The target is a CopG family transcriptional regulator from Streptomyces. The site lies across two helical stretches and their adjoining loops, and it mixes hydrophobic side chains with polar and acidic ones.

Target sequence: MPKLVLIPSDGPSEQQLAEIEAGVRASVITDFLKARSRGDSLAQLEAEYLAAQIDRSTPDGPRLSDELDALRQSTAA

The binder is a nanobody (VHH), starting from this sequence: EVQLLESGGGEVQPGGSLRLSCAASGFNLGASYMSWYRQAPGKQREWVSVIIILGNAAYAESVKGRFTISRDNAKNTLYLQMSSLRAEDTAVYYCARWRRSSPGKIVASWGQGTLVTVKP

Modelled complex:
Amino acid sequence: MPKLVLIPSDGPSEQQLAEIEAGVRASVITDFLKARSRGDSLAQLEAEYLAAQIDRSTPDGPRLSDELDALRQSTAA
Amino acid sequence: EVQLLESGGGEVQPGGSLRLSCAASGFNLGASYMSWYRQAPGKQREWVSVIIILGNAAYAESVKGRFTISRDNAKNTLYLQMSSLRAEDTAVYYCARWRRSSPGKIVASWGQGTLVTVKP
Repeated sequence: MPKLVLIPSDGPSEQQLAEIEAGVRASVITDFLKARSRGDSLAQLEAEYLAAQIDRSTPDGPRLSDELDALRQSTAA
Repeated sequence: EVQLLESGGGEVQPGGSLRLSCAASGFNLGASYMSWYRQAPGKQREWVSVIIILGNAAYAESVKGRFTISRDNAKNTLYLQMSSLRAEDTAVYYCARWRRSSPGKIVASWGQGTLVTVKP
């Protein structure tokens, strides 16, 4: 059963956490696309490893690794 | 074994600055959600700031613009730069590592704390 990440009453709000997580996800996507456009396979792999770390830290949210996989598979079209 | 050791606390005048450090061992700090909390005498523990992977951060409204959370991944160390300090900032400050304990719940592992006193 998927659930939102709940922060204890003495922690940040769900909105605050979601905002900073969204920024991180956007940065990873941008770095992946930049690495791809310049043919930098090592940088692409680094972005994919980072996406996996993010997914493990936010198991209830959408998977960033799946998003990068979709972007990778959309080539040559 | 996870260990968190805070340091850098002390006495400071109002308007002053102080930098707290939290040395971590037993886990990769740069791949973790890391937080600062504080507890003033007679009060409940209060969240101060969180930093997540890639360095994105959030702050409690009471410290926004005055405190900056940061880290040095090579030293596995978390920092809290405090400026424009006020009497209400007097507290024991704790660093914490967040861990998932079950869906929708976060559990913190805590350090021992370092005392910050802002003199009246």

All structures and outcomes here are computed, not measured. Residues are numbered sequentially along each chain, not by an antibody scheme.

At the start, the binder's CDR2 loop covers target Ile20, Val24, Leu50 and Ile54, CDR1 reaches target Glu21 and Gln53, and framework Trp47 lies against target Gly11 and Pro12. Each mutant is built from and compared with the incumbent, the best design so far.

## Mutant 1

Q: What happens on changing binder alanine 57 to threonine and proline 103 to glycine?

A: The pair is predicted to be neutral, so the incumbent stays. CDR2 position 57 grazes target Ile20 either way, while CDR3 position 103 trades a faint contact with target Asp60 for one with Glu14.

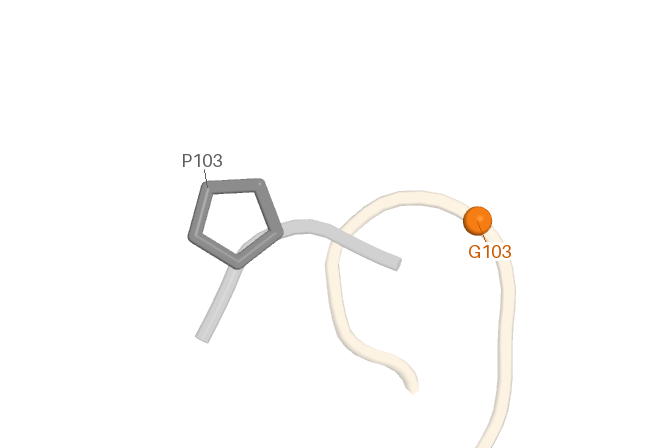
Proline 103 to glycine, with the old binder laid onto the new pose, the old side chain gray and the new orange; target residues, otherwise blue, are too distant to draw. Each close-up shows one of several predicted models, with close polar atoms joined by dashes; the discussion ignores those that don't recur across predictions.

## Mutant 2

Q: What about alanine 31 to lysine, in CDR1?

A: This is predicted to be harmless but no improvement, and is not kept. Lysine retains the packing on target Gln53 and adds a backbone hydrogen bond to target Ser57, but repulsion from nearby target Arg56 may offset that.

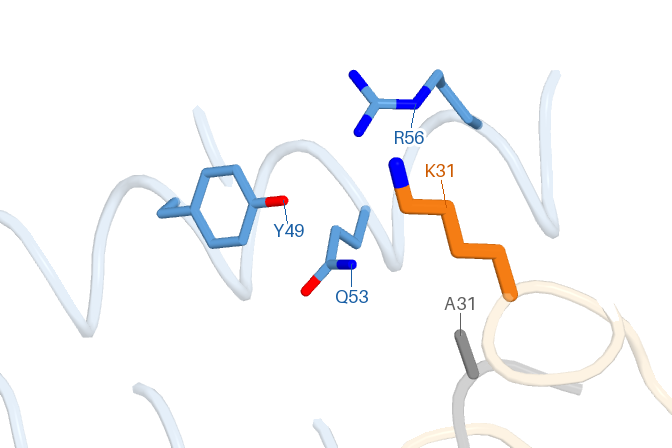
Alanine 31 to lysine, with target Tyr49, Gln53 and Arg56.

## Mutant 3

Q: How does alanine 57 to serine fare in CDR2?

A: It outperforms the incumbent in silico and replaces it. Serine adds a hydroxyl but, like alanine, only brushes target Ile20, so the contacts do not explain the gain.

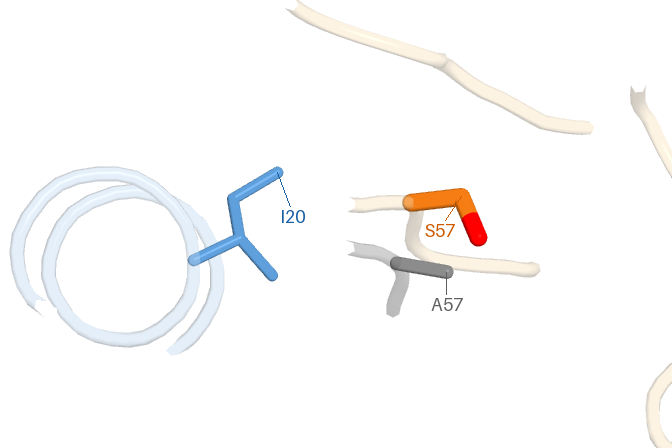
Alanine 57 to serine, beside target Ile20.

## Mutant 4

Q: What follows from leucine 54 to glutamine in CDR2, with arginine 99 to tryptophan in CDR3?

A: Together they are predicted to weaken binding greatly, and are dropped. Leu54 rests on target Val24 and Leu50, whereas Arg99 has no steady partner. The mutant cannot be placed reliably; a polar amide may suit that hydrophobic patch poorly, but neither mutation is tested alone.

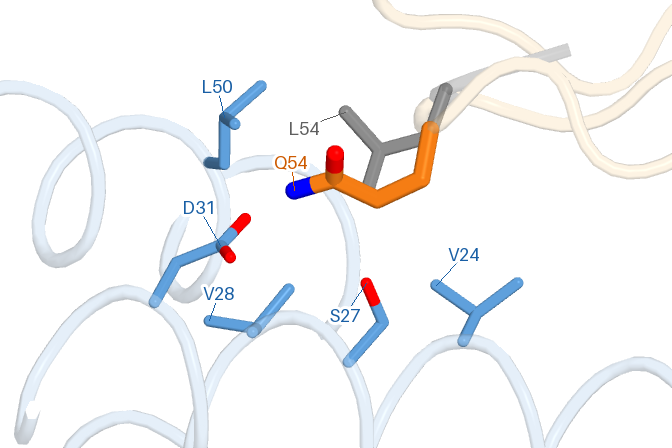
Leucine 54 to glutamine, with target Val24, Ser27, Val28 and Leu50.

## Mutant 5

Q: And isoleucine 53 to serine in CDR2, with lysine 105 to aspartate in CDR3?

A: The combination is computed to be highly unfavorable, leaving the incumbent in place. Ile53 packs against target Leu50, Gln53 and Ile54, while Lys105 makes no lasting contact. The mutant's pose is uncertain, and either lost hydrophobic bulk or added negative charge could contribute.

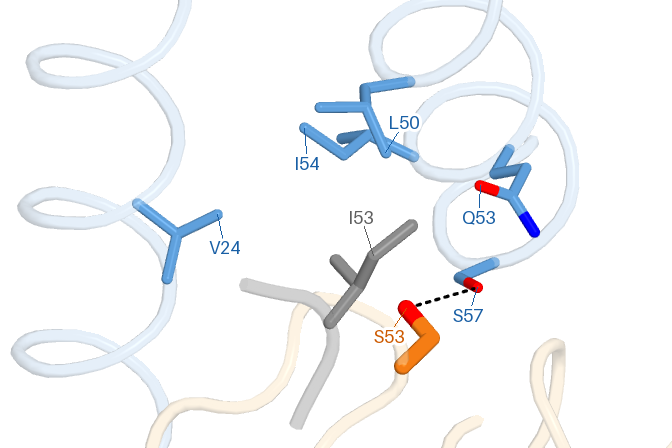
Isoleucine 53 to serine, with target Leu50, Gln53 and Ile54.

## Mutant 6

Q: What if we change binder serine 57 to leucine and serine 101 to isoleucine?

A: This mutant underperforms in silico and is set aside. Both serines are peripheral, the first skimming target Ile20 and the second, in CDR3, target Pro59 and Asp60. With no dependable new pose, the contacts leave the loss unexplained.

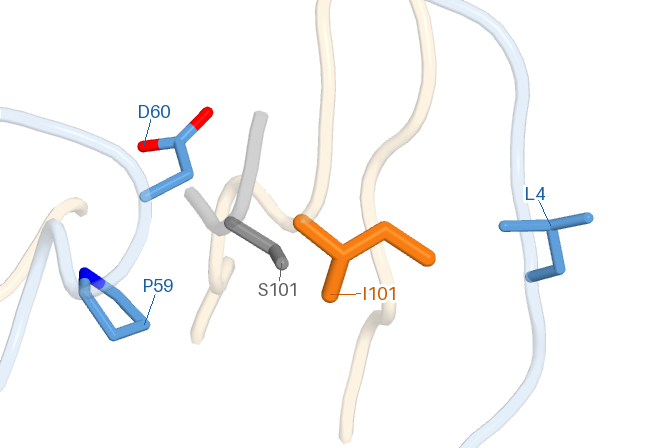
Serine 101 to isoleucine, near target Leu4, Pro59 and Asp60.

## Mutant 7

Q: What does arginine 100 to leucine do in CDR3?

A: It is predicted to weaken binding, so arginine stays. Arg100 forms salt bridges with target Glu14 and Glu21 and lies against Leu17. No reliable pose emerges for the mutant, but leucine cannot pair with those acids, which probably accounts for the decline.

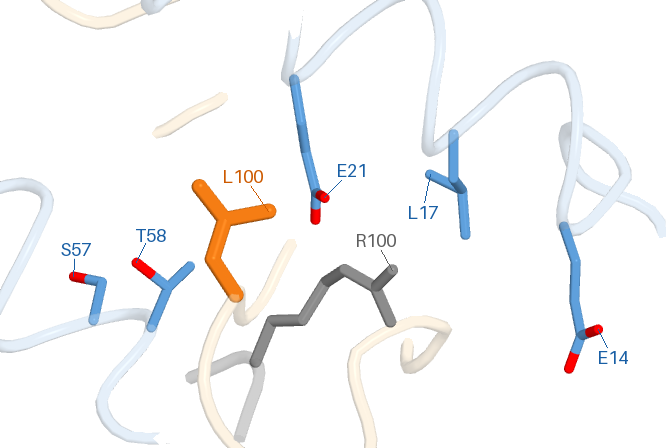
Arginine 100 to leucine, with target Glu14, Leu17 and Glu21.

## Mutant 8

Q: How about tyrosine 33 to arginine, in CDR1?

A: The mutation is predicted to be deleterious and is not kept. Tyr33 hydrogen-bonds to target Glu21 and packs against it and target Ser57. Arginine could in principle pair with the glutamate, yet the model settles on no clear pose, suggesting that charge cannot replace the ring's fit.

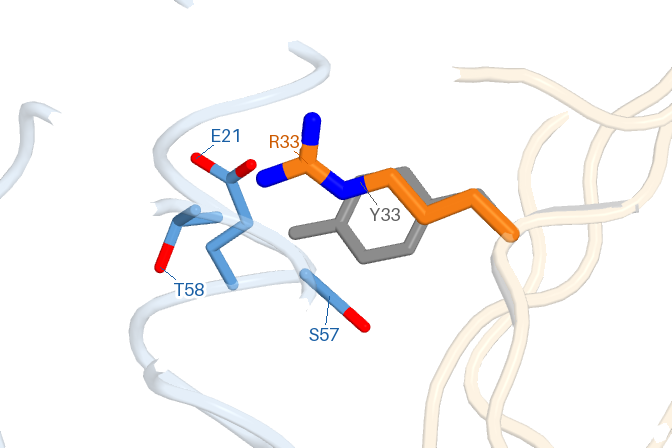
Tyrosine 33 to arginine, laid onto the earlier pose, with target Glu21, Ser57 and Thr58.

## Mutant 9

Q: What comes of tyrosine 59 to asparagine in CDR2, plus arginine 99 to tyrosine in CDR3?

A: The pair is computed to be unfavorable, and the incumbent stands. Tyr59 bonds to target Gln16 through its backbone, as asparagine also could, and Arg99 has no stable contact. The mutant's placement is doubtful, and these contacts offer no explanation.

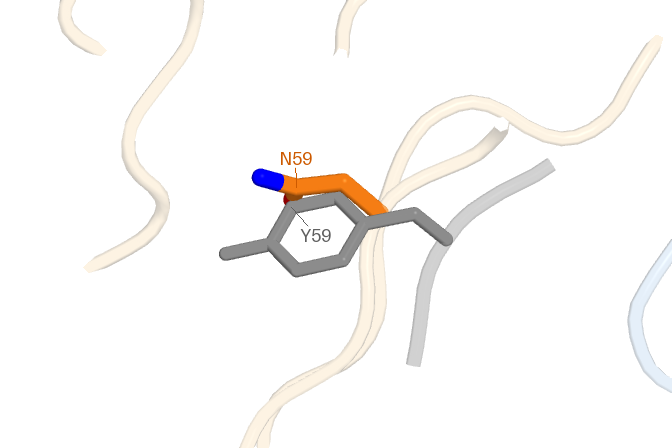
Tyrosine 59 to asparagine, with no target residue near enough to draw.

## Mutant 10

Q: What would you expect from isoleucine 52 to arginine, in CDR2?

A: It is predicted to be very harmful, and isoleucine is retained. Ile52 sits against target Ile20, Glu21 and Val24. The mutant has no trustworthy pose; a long, charged side chain plausibly fits this largely hydrophobic spot badly, despite the glutamate.

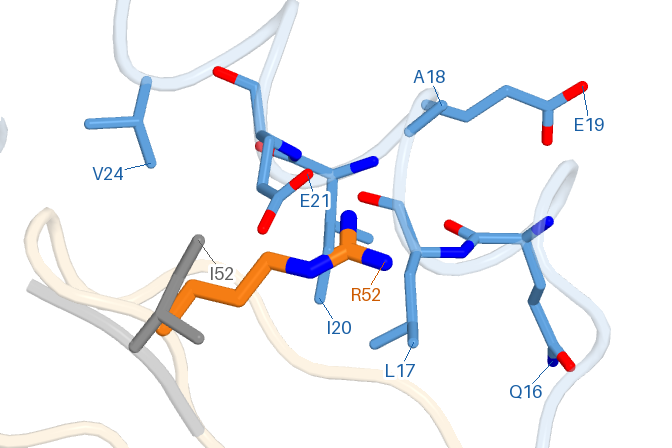
Isoleucine 52 to arginine, laid onto the earlier pose, with target Ile20, Glu21 and Val24.

## Mutant 11

Q: And from asparagine 56 to leucine, in the same loop?

A: This underperforms by a wide margin in silico and is discarded. Asn56 packs against target Val24, which might seem to invite leucine, but the mutant finds no convincing pose. Perhaps the amide's hydrogen bonding or its influence on loop shape matters.

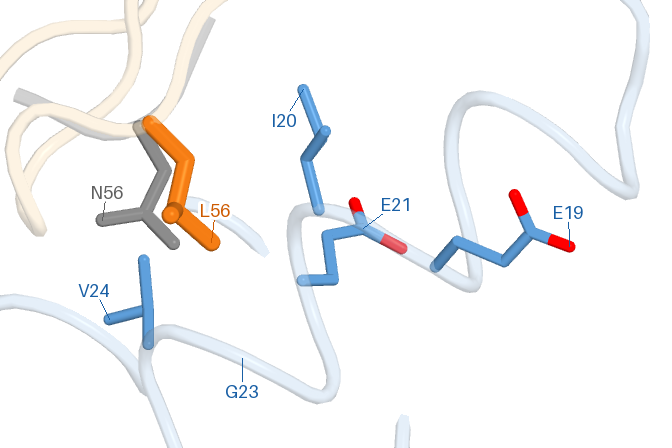
Asparagine 56 to leucine, laid onto the earlier pose, with target Ile20, Gly23 and Val24.

## Mutant 12

Q: How does tyrosine 33 to alanine compare with the incumbent?

A: It is predicted to weaken binding sharply, so CDR1 keeps its tyrosine. The new pose is unresolved, but a methyl group cannot supply the hydrogen bond to target Glu21 and likely forfeits the packing on target Glu21 and Ser57.

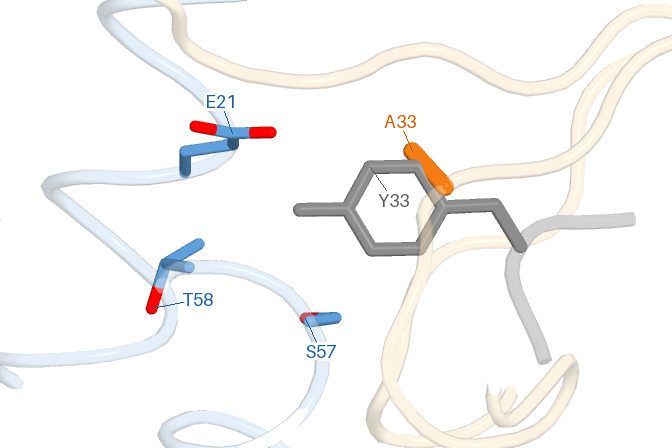
Tyrosine 33 to alanine, with target Glu21, Ser57 and Thr58.

## Mutant 13

Q: What does isoleucine 53 to phenylalanine do in CDR2?

A: It is predicted to strengthen binding greatly, giving a new incumbent. The ring keeps isoleucine's contacts with target Leu50, Gln53 and Ile54 and extends to Val24 and Ser57, although binder Tyr33 loses its packing on that serine. Phenylalanine seems to fill the space between the helices more completely.

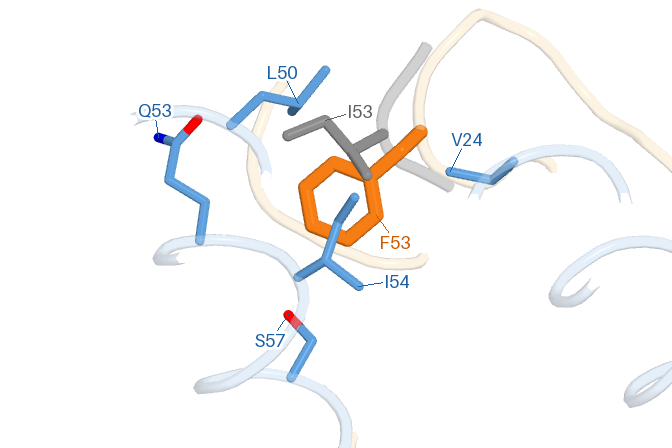
Isoleucine 53 to phenylalanine, with target Val24, Leu50, Gln53, Ile54 and Ser57.

## Mutant 14

Q: What about isoleucine 52 to tyrosine, next door?

A: This is computed to be strongly unfavorable and is not adopted. Tyrosine still meets target Ile20, Glu21 and Val24 and adds a hydrogen bond to target Ser57, while binder Tyr33 gains target Leu17. However, binder Phe53 loses target Ser57, and binder Asn56 loses a hydrogen bond to the backbone of target Ile20. The larger ring may displace its neighbors.

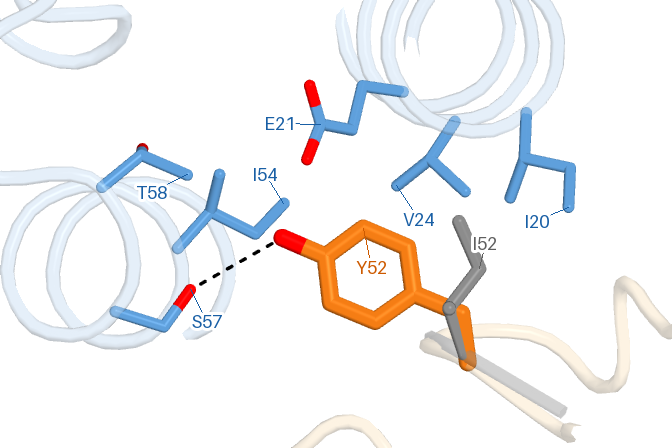
Isoleucine 52 to tyrosine, with target Ile20, Glu21, Val24 and Ser57.

## Mutant 15

Q: What happens with alanine 31 to leucine in CDR1 and tryptophan 98 to leucine in CDR3?

A: The pair is predicted to be beneficial, and both carry forward. Leu31 packs against target Gln53, which alanine only grazes in the incumbent. Leu98 merely brushes target Pro12, where tryptophan covers Pro12 and Leu17. Meanwhile binder Tyr33 gains target Leu17 and Ser57, and framework Tyr37 gains target Gly11. The interface may settle more closely, but neither mutation can be credited alone.

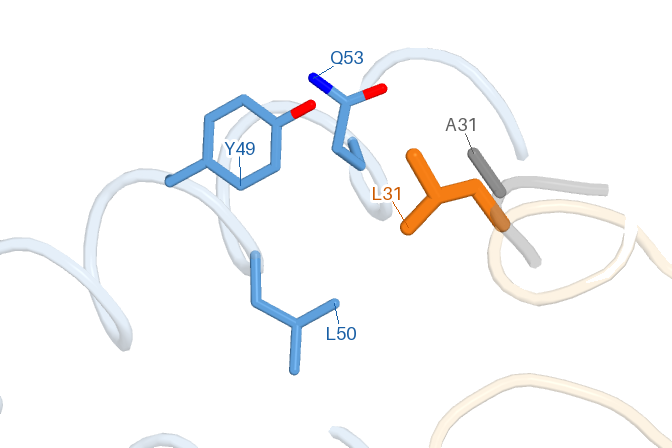
Alanine 31 to leucine, with target Tyr49, Leu50 and Gln53.

## Mutant 16

Q: How do proline 103 to glycine and lysine 105 to alanine fare together in CDR3?

A: They are predicted to be helpful, and this mutant becomes the incumbent. Position 103 moves its light contact from target Asp60 to Glu14, and Ala105 skims target Leu17, where lysine has no steady partner. The pose shifts: binder Gly104 gains a backbone hydrogen bond to target Glu14 and binder Arg100 packs against target Glu21, while binder Tyr33 leaves target Ser57. Greater loop flexibility may contribute, though the same glycine is part of a neutral pair in mutant 1.

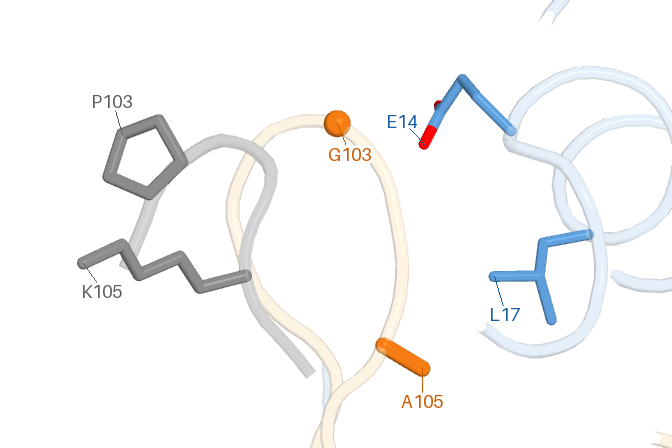
Proline 103 to glycine and lysine 105 to alanine, with the old binder laid onto the new pose, near target Glu14 and Leu17.

## Mutant 17

Q: What follows from phenylalanine 53 to leucine in CDR2, with alanine 105 to tryptophan in CDR3?

A: The mutant underperforms in silico, and neither mutation is kept. Leu53 loses target Leu50 and only grazes the ring's other partners. Trp105 spreads over target Pro8, Asp10, Gly11, Pro12 and Leu17, hydrogen-bonding to the Pro12 backbone. Despite further gains elsewhere, binder Tyr37, Leu54 and Arg100 lose packing on target Gly11, Leu50 and Glu21, respectively. The losses apparently outweigh the gains, though the mutations' effects cannot be separated.

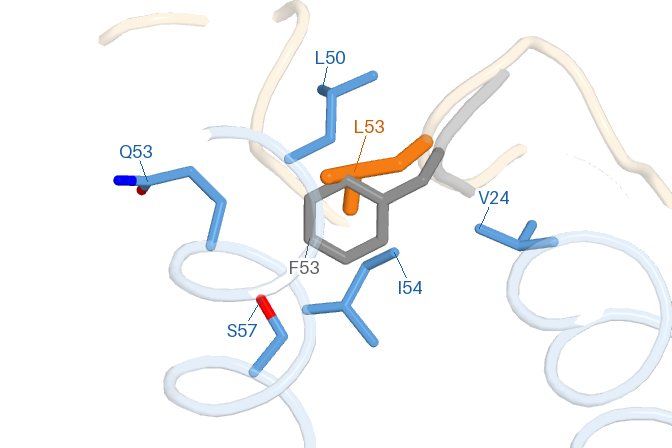
Phenylalanine 53 to leucine, with target Val24, Leu50, Gln53, Ile54 and Ser57.

## What the predictions favor

The best design is mutant 16, which far outperforms the start in silico and has a confidently modelled interface. It carries Leu31, Phe53, Ser57, Leu98, Gly103 and Ala105.

Its sequence: EVQLLESGGGEVQPGGSLRLSCAASGFNLGLSYMSWYRQAPGKQREWVSVIIFLGNSAYAESVKGRFTISRDNAKNTLYLQMSSLRAEDTAVYYCARLRRSSGGAIVASWGQGTLVTVKP

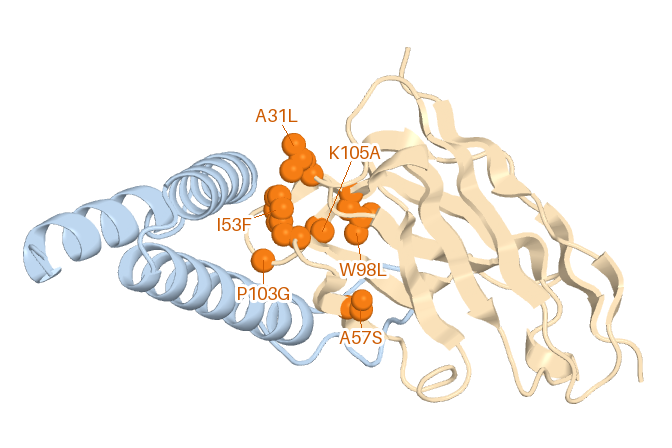
The whole final complex, with the target pale blue, the binder pale orange and side chains that differ from the start as orange spheres.

The predictions favor a closely fitted hydrophobic CDR2 over target Ile20, Val24, Leu50 and Ile54: isoleucine at binder position 52, phenylalanine at 53 and probably leucine at 54. Around it they favor specific polar partners, with binder Tyr33 bonding to target Glu21, binder Arg100 pairing with target Glu14 and Glu21, and binder Asn56 bonding to the backbone of target Ile20. Leucines at binder positions 31 and 98, and small residues at 103 and 105, are supported only as pairs.

They disfavor arginine or tyrosine at binder position 52, the tested replacements of Tyr33, Asn56 and Arg100, and, on paired evidence, smaller residues at 53 or a polar one at 54. Above all, they argue against adding contacts at the expense of those the neighboring residues already make.